Engineer: How does a nanobody grip a patch of helices and loops where greasy side chains lie among polar ones and backbone groups that need hydrogen-bond partners? That is the problem on holo-[acyl-carrier-protein] synthase from Bacillales.

The target sequence is MIYGIGTDLVELKRFQSIDLQRFALRICTKEEIERLPHHPTRFLESLAGRFAAKEAFSKACGTGIGAKLGWLDIEILPNQDGKPVLQIAKQAKMRLFPGKEVHAHVSITHTESYAMAMVVLEEIHNHS

The starting nanobody is EVQLVESGGGLVQAGGSLRLSCVASGINVETNFLAWYRQPPGNERDWVATIFLGKTHYADSVKGRFTVSRDNAKNTLYLQMNSLEPEDTATYYCWDLQHKIWGQGTLVTVSS

Structure prediction before any mutation:
């Protein structure tokens, strides 16, 4: 059963006037930082895509980023095939989905000027 | 206003060393994503190296020979180039990702 859907669209030029180090440290886990591309073009696209995905997740939950859900509660890392996989910190999962099993699915795309992400939350009902 | 000024280019014999400087104004070399690029004569600009969050990365062609460093007090980025080869001949540019600006470039010529 679909529990929620969220999308976010981010303009890459938004990052021109910010402290990029502070931004990356604020929104990315240590593991995510280690996985950021080192080529300048790919770095910005990856960082923007990750930001959009975390925003999309927060919208899918209906909470936004705030008291129940922080940036670092969400971790997006590639699987063996390079597909982004979204993981939620255990404590945040308990705050957001008490007594429920919810799985997040994410897709990220970008152009030269934009990054976009979509998150679908799936509630799992076990009947046995 | 944001500016990057490269210096330290010149003529050097193969096997020699040279250190390039990039003095920044209006940005912070400690916090910004900064890169070195080079443009060989008649060719496109190629990525050379990047520094961000204290971590450095290099193109395969320069790995082990080139080192990026910075002096935060002088707001200056450096490129130490060792074991230079004629193929390293290029105009070298400093690049700031956030503002998408280049310096004017500094010419490095490596003679055989």
């Amino acid at each position: 059963m679909i529990y929620g859907i969220g999308t976010d669209l981010v303009e890459l030029k938004r990052f021109q006037s910010i402290d990029l180090q502070r931004f990356a440290l604020r929104i990315c886990t240590k593991e995510e930082i280690e996985r950021l591309p080192h080529h300048p073009t790919r770095f910005l696209e990856s960082l923007a895509g990750r930001f959009a995905a975390k925003e999309a997740f927060s919208k899918a939950c209906g909470t936004g980023i705030g008291a129940k859900l922080g940036w670092l509660d969400i971790e997006i890392l590639p699987n063996q095939d390079g597909k982004p996989v979204l993981q939620i910190a255990k404590q945040a999962k308990m705050r957001l989905f008490p007594g429920k099993e919810v799985h997040a699915h994410v897709s990220i795309t970008h152009t030269e000027s934009y990054a976009m992400a979509m998150v679908v939350l799936e509630e799992i009902h076990n009947h046995s | 206003e944001v500016q990057l000024v490269e210096s330290g280019g010149g003529l050097v014999q193969a096997g020699g060393s040279l250190r390039l400087s990039c003095v920044a104004s209006g940005i912070n070399v400690e916090t910004n994503f900064l890169a070195w690029y080079r443009q060989p004569p008649g060719n496109e600009r190629d990525w050379v190296a990047t520094i961000f969050l204290g971590k450095t990365h290099y193109a395969d062609s320069v790995k082990g020979r080139f080192t990026v460093s910075r002096d935060n007090a002088k707001n200056t980025l450096y490129l130490q180039m060792n074991s230079l080869e004629p193929e390293d001949t290029a105009t070298y540019y400093c690049w700031d990702l956030q503002h998408k600006i280049w310096g004017q470039g500094t010419l490095v010529t490596v003679s055989s």

Analyst: All structures and binding effects here are computed estimates, untested by experiment. Numbering runs sequentially along each chain, without an antibody scheme. Each step is compared with the working design, the best so far.

Engineer: The first step changes E to D at position 30 in CDR1 and F to E at position 52 in CDR2. E30 grazes target Q21, while F52 rests against target L20, Q21, A24 and F43. How does the variant's affinity compare?

Analyst: It is predicted to fall far short, so the starting design stays. No reliable binding pose emerges. Putting a charge against a largely nonpolar patch is a plausible cause, though the two mutations aren't separated.

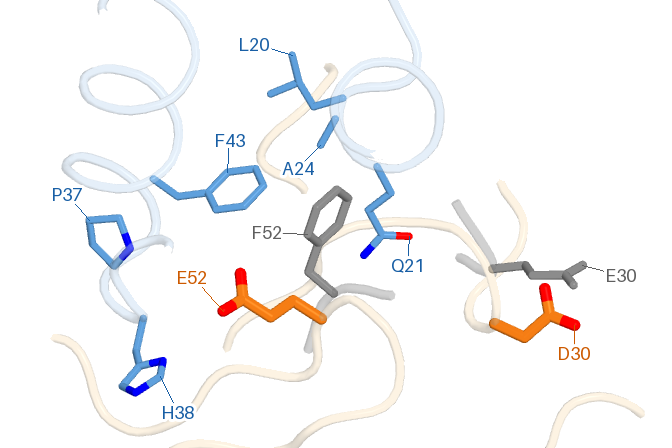
F to E at position 52 and E to D at position 30 near target L20, Q21 and F43, with old side chains gray, new ones orange and target residues blue. These views use one predicted model apiece and draw its polar contacts as dashes; the discussion ignores those that don't recur across predictions.

Engineer: Binder K55 in CDR2 only brushes target E34. Does K to L at position 55 bring stronger binding?

Analyst: No, predicted binding is about the same, and the mutation is not kept. Leucine lies more fully against E34, but that may just offset losing lysine's attraction to the acid.

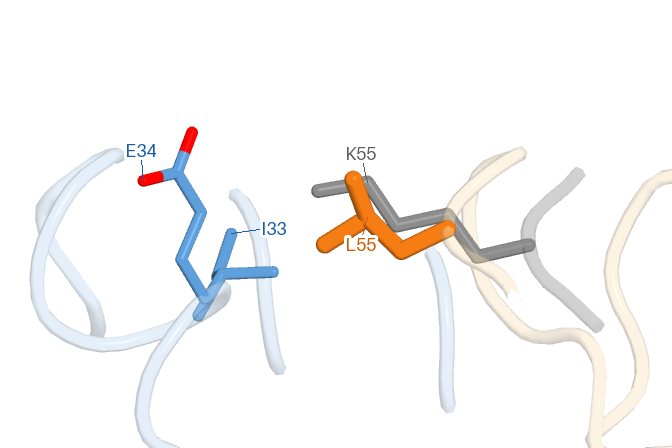
K to L at position 55, with target I33 and E34.

Engineer: Binder T50 in CDR2 hydrogen-bonds to the backbone of target H38. With T to I at position 50, is binding tightened or loosened?

Analyst: Greatly loosened, by the look of the prediction, so T50 stays. The variant has no dependable pose. Isoleucine is bulkier and lacks the hydroxyl, which suggests this spot needs a small hydrogen-bonding group.

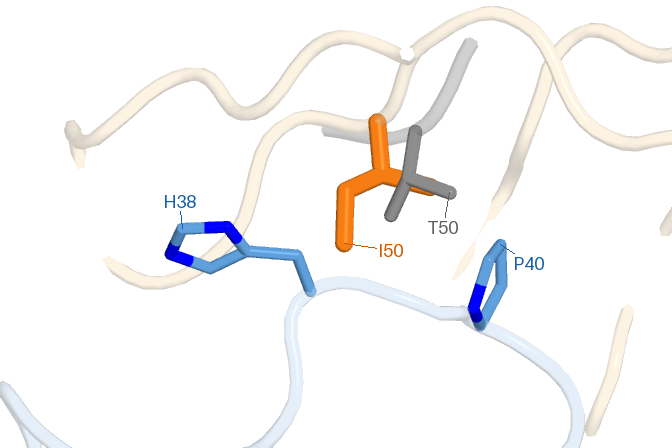
T to I at position 50, with target H38 and P40.

Engineer: In CDR3, take Q to K at position 98 and K to R at position 100. Q98 bonds to the backbone of target I18 and L20 and leans on L20, while K100 skims target Q16. What is this likely to do to binding?

Analyst: Diminish it, the model says, so neither is kept. R100 bonds to the backbone of target F15, Q16 and I18, but K98 loses glutamine's bonds and lies against target D19. Binder F52 and L53 also shed contacts. Arginine's gains apparently don't cover the losses.

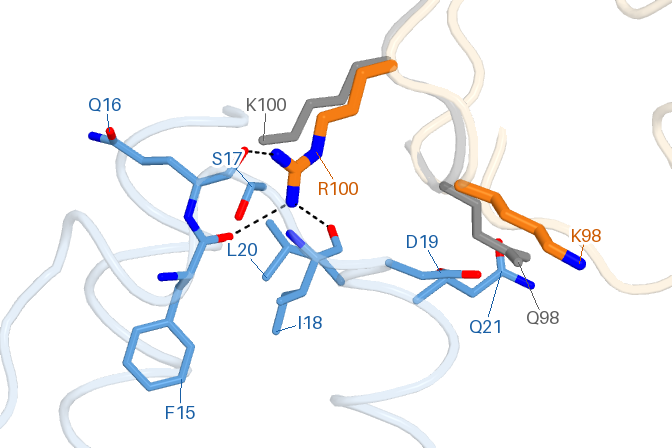
Q to K at position 98 and K to R at position 100 beside target F15 through Q21, with the old binder laid onto the new pose.

Engineer: Binder F33 in CDR1 sits against target P40 and F43. Does F to K at position 33 strengthen binding?

Analyst: No, computed binding gets far weaker, and F33 stays. No convincing complex forms in the model. A flexible, charged chain is probably a poor partner for those nonpolar rings.

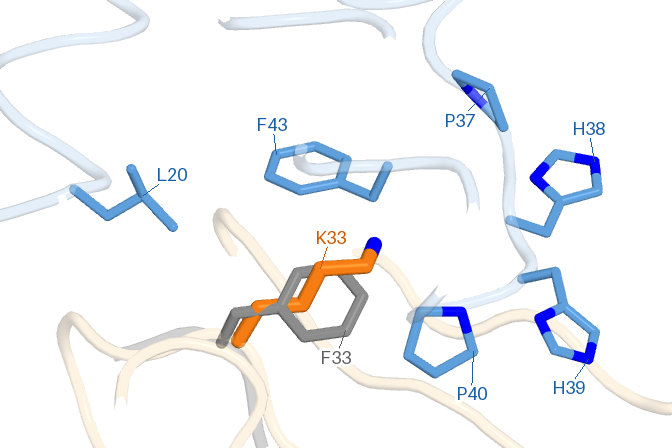
F to K at position 33, with target L20, P40 and F43.

Engineer: This step combines T to S at position 31, A to I at position 35, F to Y at position 52 and W to F at position 95. T31 meets target Q21, A35 and W95 graze target P40, and F52 covers target L20, Q21, A24 and F43. Would this be a move backward?

Analyst: Yes, predicted binding worsens, and the set is dropped. The pose shifts. In CDR1, S31 meets target D19 and forms a backbone bond with L20, and I35 reaches target P40. However, Y52 keeps only target Q21 and F43, F95 in CDR3 has no stable contact, and binder T50 loses its hydrogen bond. Those losses may explain it, but no single mutation can be blamed.

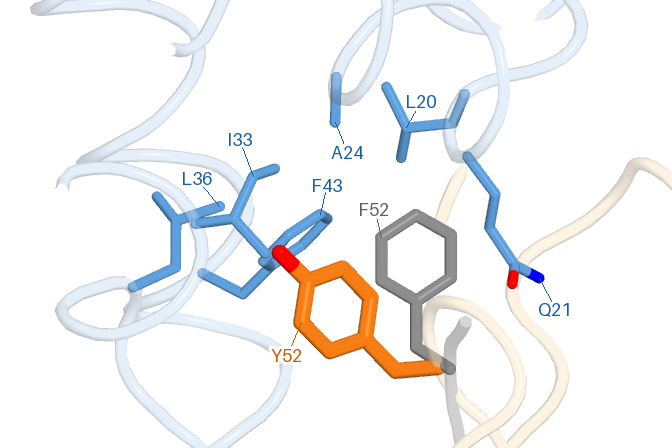
F to Y at position 52, with target L20, Q21, A24 and F43.

Engineer: Consider F to L at position 52, on that same patch, with Q to S at position 98, where glutamine bonds to target I18 and L20. How does the affinity compare?

Analyst: It is predicted to fall short of the working design, which stands. L52 loses target L20 and A24, and S98 bonds only to the target's I18 backbone. Binder L53 gains a backbone bond to target Q21, but T50 loses its own bond. Both shorter side chains may lack the reach this pose needs.

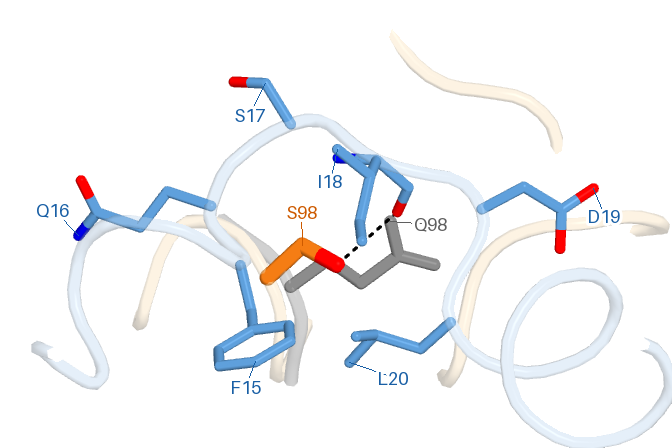
Q to S at position 98, with target F15 through L20.

Engineer: Binder H57 in CDR2 lies against target H38, and W95 scarcely reaches target P40. Do H to Q at position 57 and W to T at position 95 bring stronger binding?

Analyst: Yes, far stronger binding is predicted, and this becomes the working design. Q57 still meets target H38, T95 settles against P40, and the pose shifts. Binder F33 trades target P40 for L20 and Q21, while the binder's framework Y37 leaves P40 and bonds to the H38 backbone. Removing tryptophan's bulk may allow better seating, but the credit belongs to the pair.

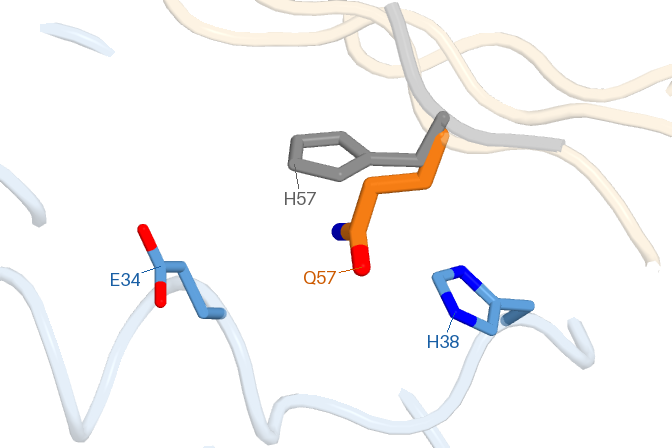
H to Q at position 57 near target E34 and H38, with the old binder laid onto the new pose.

Engineer: Now take N to T at position 28, E to K at position 30, K to L at position 55 and K to R at position 100. N28 has no lasting contact, E30 and K55 brush target Q21 and E34 respectively, and K100 now rests on target P40. Is binding tightened or loosened?

Analyst: Tightened, according to the model, and all four carry forward. R100 bonds to the backbone of target P40 and T41 and lies along P40 and L44. Binder L55 meets target E34, and Q57 gains a bond to that residue's backbone. T28 and K30 make no stable contact. Arginine's hydrogen-bond donors plausibly help, though its effect isn't isolated.

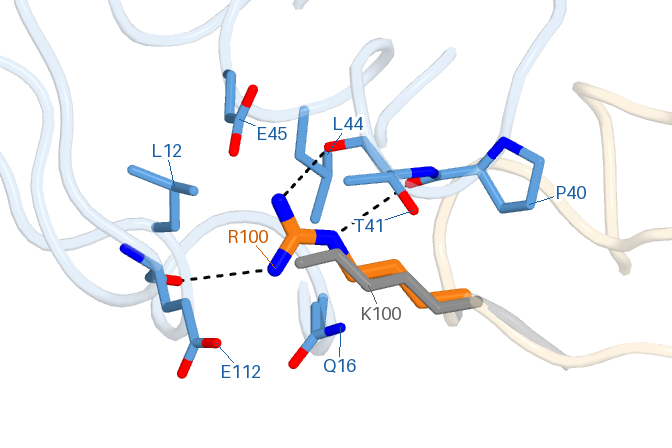
K to R at position 100, with target P40, T41 and L44.

Engineer: Binder L97 in CDR3 nestles among target H38, H39, P40 and F43. What is L to F at position 97 likely to do?

Analyst: Likely diminish binding sharply, by the prediction, so L97 stays. Phenylalanine touches the same residues, but binder N32 loses contact with target Q21, Y37 its packing against target H38, and Q57 its bond to target E34. The larger ring may prop the interface apart.

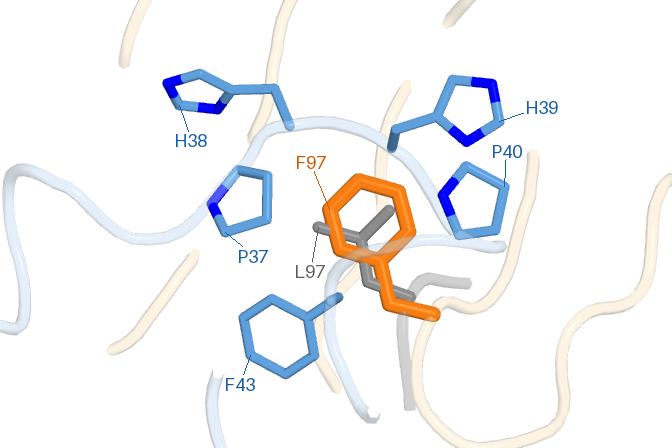
L to F at position 97, with target H38, H39, P40 and F43.

Engineer: This step has N to V at position 32, L to F at position 97, Q to K at position 98 and R to D at position 100. N32 touches target Q21, L97 fills that same niche, Q98 bonds to target F15, Q16 and I18, and R100 to target P40 and T41. Does this strengthen binding?

Analyst: No, modelled binding gets far weaker, and none is kept. There is no trustworthy pose to inspect. F97 is already unfavorable alone, and aspartate cannot donate arginine's hydrogen bonds, so several faults probably combine.

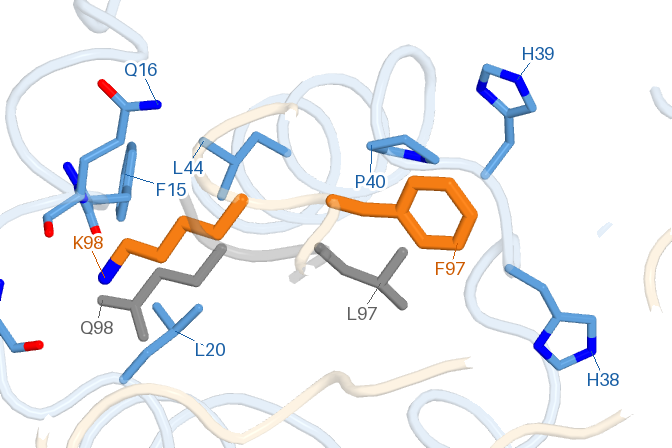
L to F at position 97 and Q to K at position 98 near target F15, I18, H38 and P40, with the variant laid onto the earlier design's pose.

Engineer: Binder F52 now sits against target I33, L36, H38 and F43. Would F to V at position 52 be a move backward?

Analyst: No, a predicted move forward, and V52 joins the working design. Valine only grazes target I33 and F43. Binder R100 gains contact with target T41, while N32 and L97 lose some packing. These contacts don't readily explain the improvement.

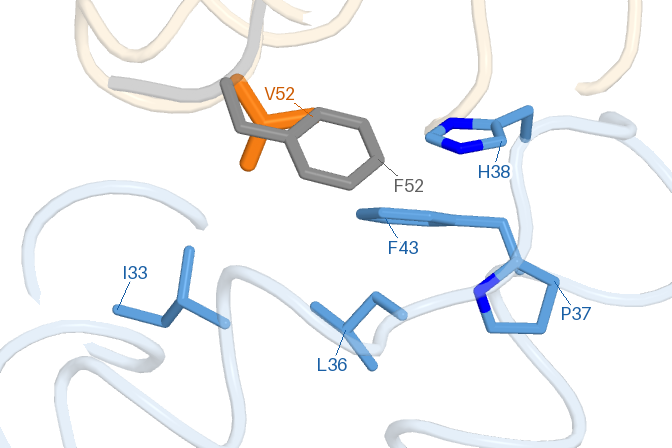
F to V at position 52, with target I33, L36, H38 and F43.

Engineer: Next come V to L at position 29, T to V at position 50, L to F at position 53 and L to N at position 97. V29 has no stable contact, and T50 bonds to target H38. L53 meets target Q21, L25 and I33, and L97 meets target H39, P40 and F43. How does the affinity compare?

Analyst: It is expected to fall far short, so the working design stands. No credible pose emerges. Losing the hydroxyl at 50, crowding 53 or making 97 polar could each contribute.

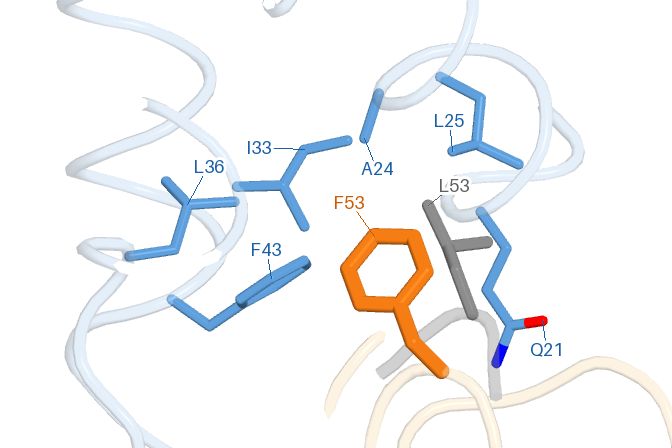
L to F at position 53, with target Q21, L25 and I33.

Engineer: Binder Q98 bonds to the backbone of target F15, Q16 and I18 and touches L20. Does Q to F at position 98 bring stronger binding?

Analyst: No, predicted binding weakens greatly, and Q98 stays. The model cannot place this variant with confidence. A phenyl ring cannot replace the amide's hydrogen bonds, which is the likely reason.

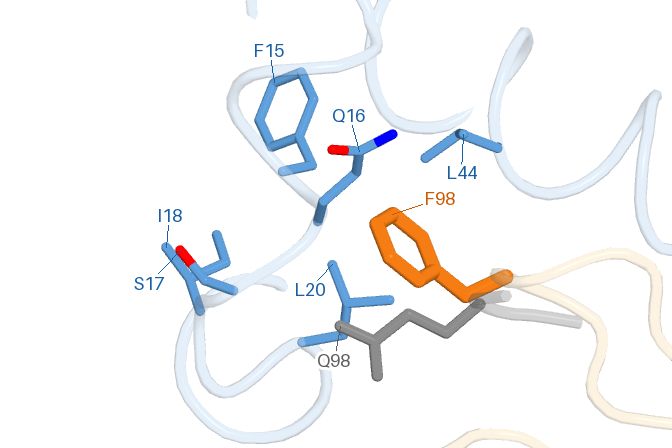
Q to F at position 98, with target F15, Q16, I18 and L20.

Engineer: Take Q to R at position 98 and R to K at position 100. Q98 holds that same backbone stretch, while R100 bonds to target P40 and T41 and touches L44. Is binding tightened or loosened?

Analyst: Much loosened in the prediction, so neither is kept. Again the pose is unresolved. Both replacements can donate hydrogen bonds, so length and geometry probably matter too, at one position or both.

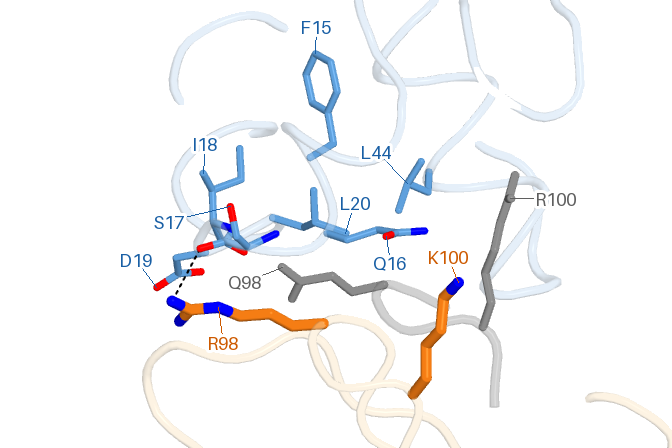
Q to R at position 98 and R to K at position 100, with target F15 through L20 and L44.

Engineer: Binder F33 now spans target L20, Q21 and F43. What is F to V at position 33 likely to do?

Analyst: Diminish binding greatly, the model says, so F33 stays. Valine keeps only target F43, and binder T95 loses target P40. New backbone bonds from binder N32 and L53 to target Q21 apparently don't compensate. With lysine also unfavorable, this position seems to need a broad nonpolar surface.

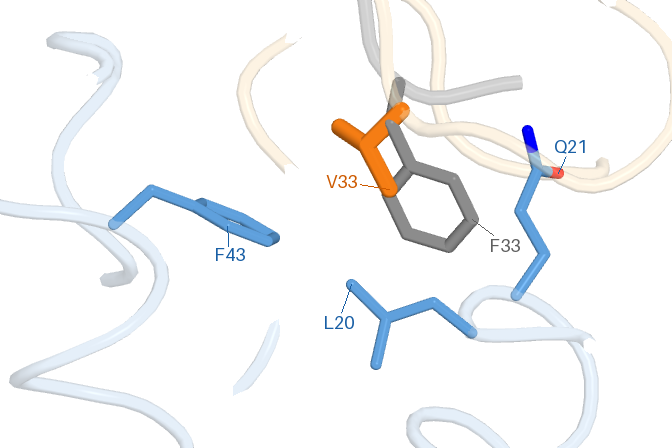
F to V at position 33, with target L20, Q21 and F43.

Engineer: Which design is best overall?

Analyst: The one carrying T28, K30, V52, L55, Q57, T95 and R100. It is predicted to bind far better than the start, with a confidently modelled interface.

Its sequence is EVQLVESGGGLVQAGGSLRLSCVASGITVKTNFLAWYRQPPGNERDWVATIVLGLTQYADSVKGRFTVSRDNAKNTLYLQMNSLEPEDTATYYCTDLQHRIWGQGTLVTVSS

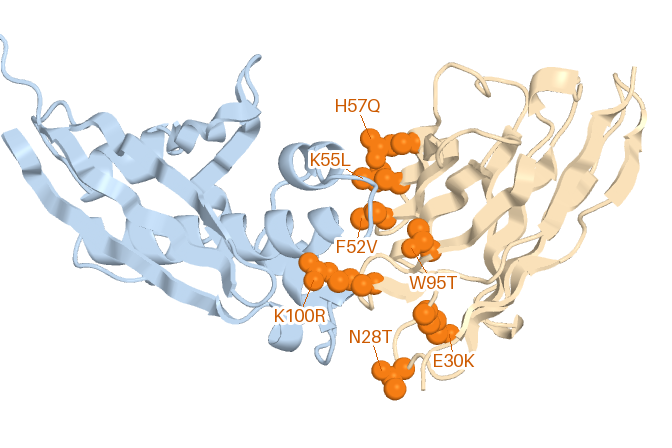
The whole final complex, with the target pale blue, the binder pale orange and side chains that differ from the start as orange spheres.

Engineer: What does this target want from a binder?

Analyst: The predictions favor a fitted nonpolar center flanked by hydrogen bonds, many to the target's backbone. In the center, they favor an aromatic ring at binder position 33 against target L20, Q21 and F43, and leucine at 97 against target H39, P40 and F43. Binder L53 covers target L25 and I33.

Around that, they favor glutamine at 98 for the backbone of target F15, Q16 and I18, and threonine at 50 for target H38, which binder Y37 also holds. Arginine at 100, reaching target P40 and T41, and the pair Q57 and T95 are supported only in combinations. In the resulting pose, a small valine suits 52.

The predictions argue against charge or a small side chain at 33, losing the hydroxyl at 50, phenylalanine at 97 and replacing glutamine at 98.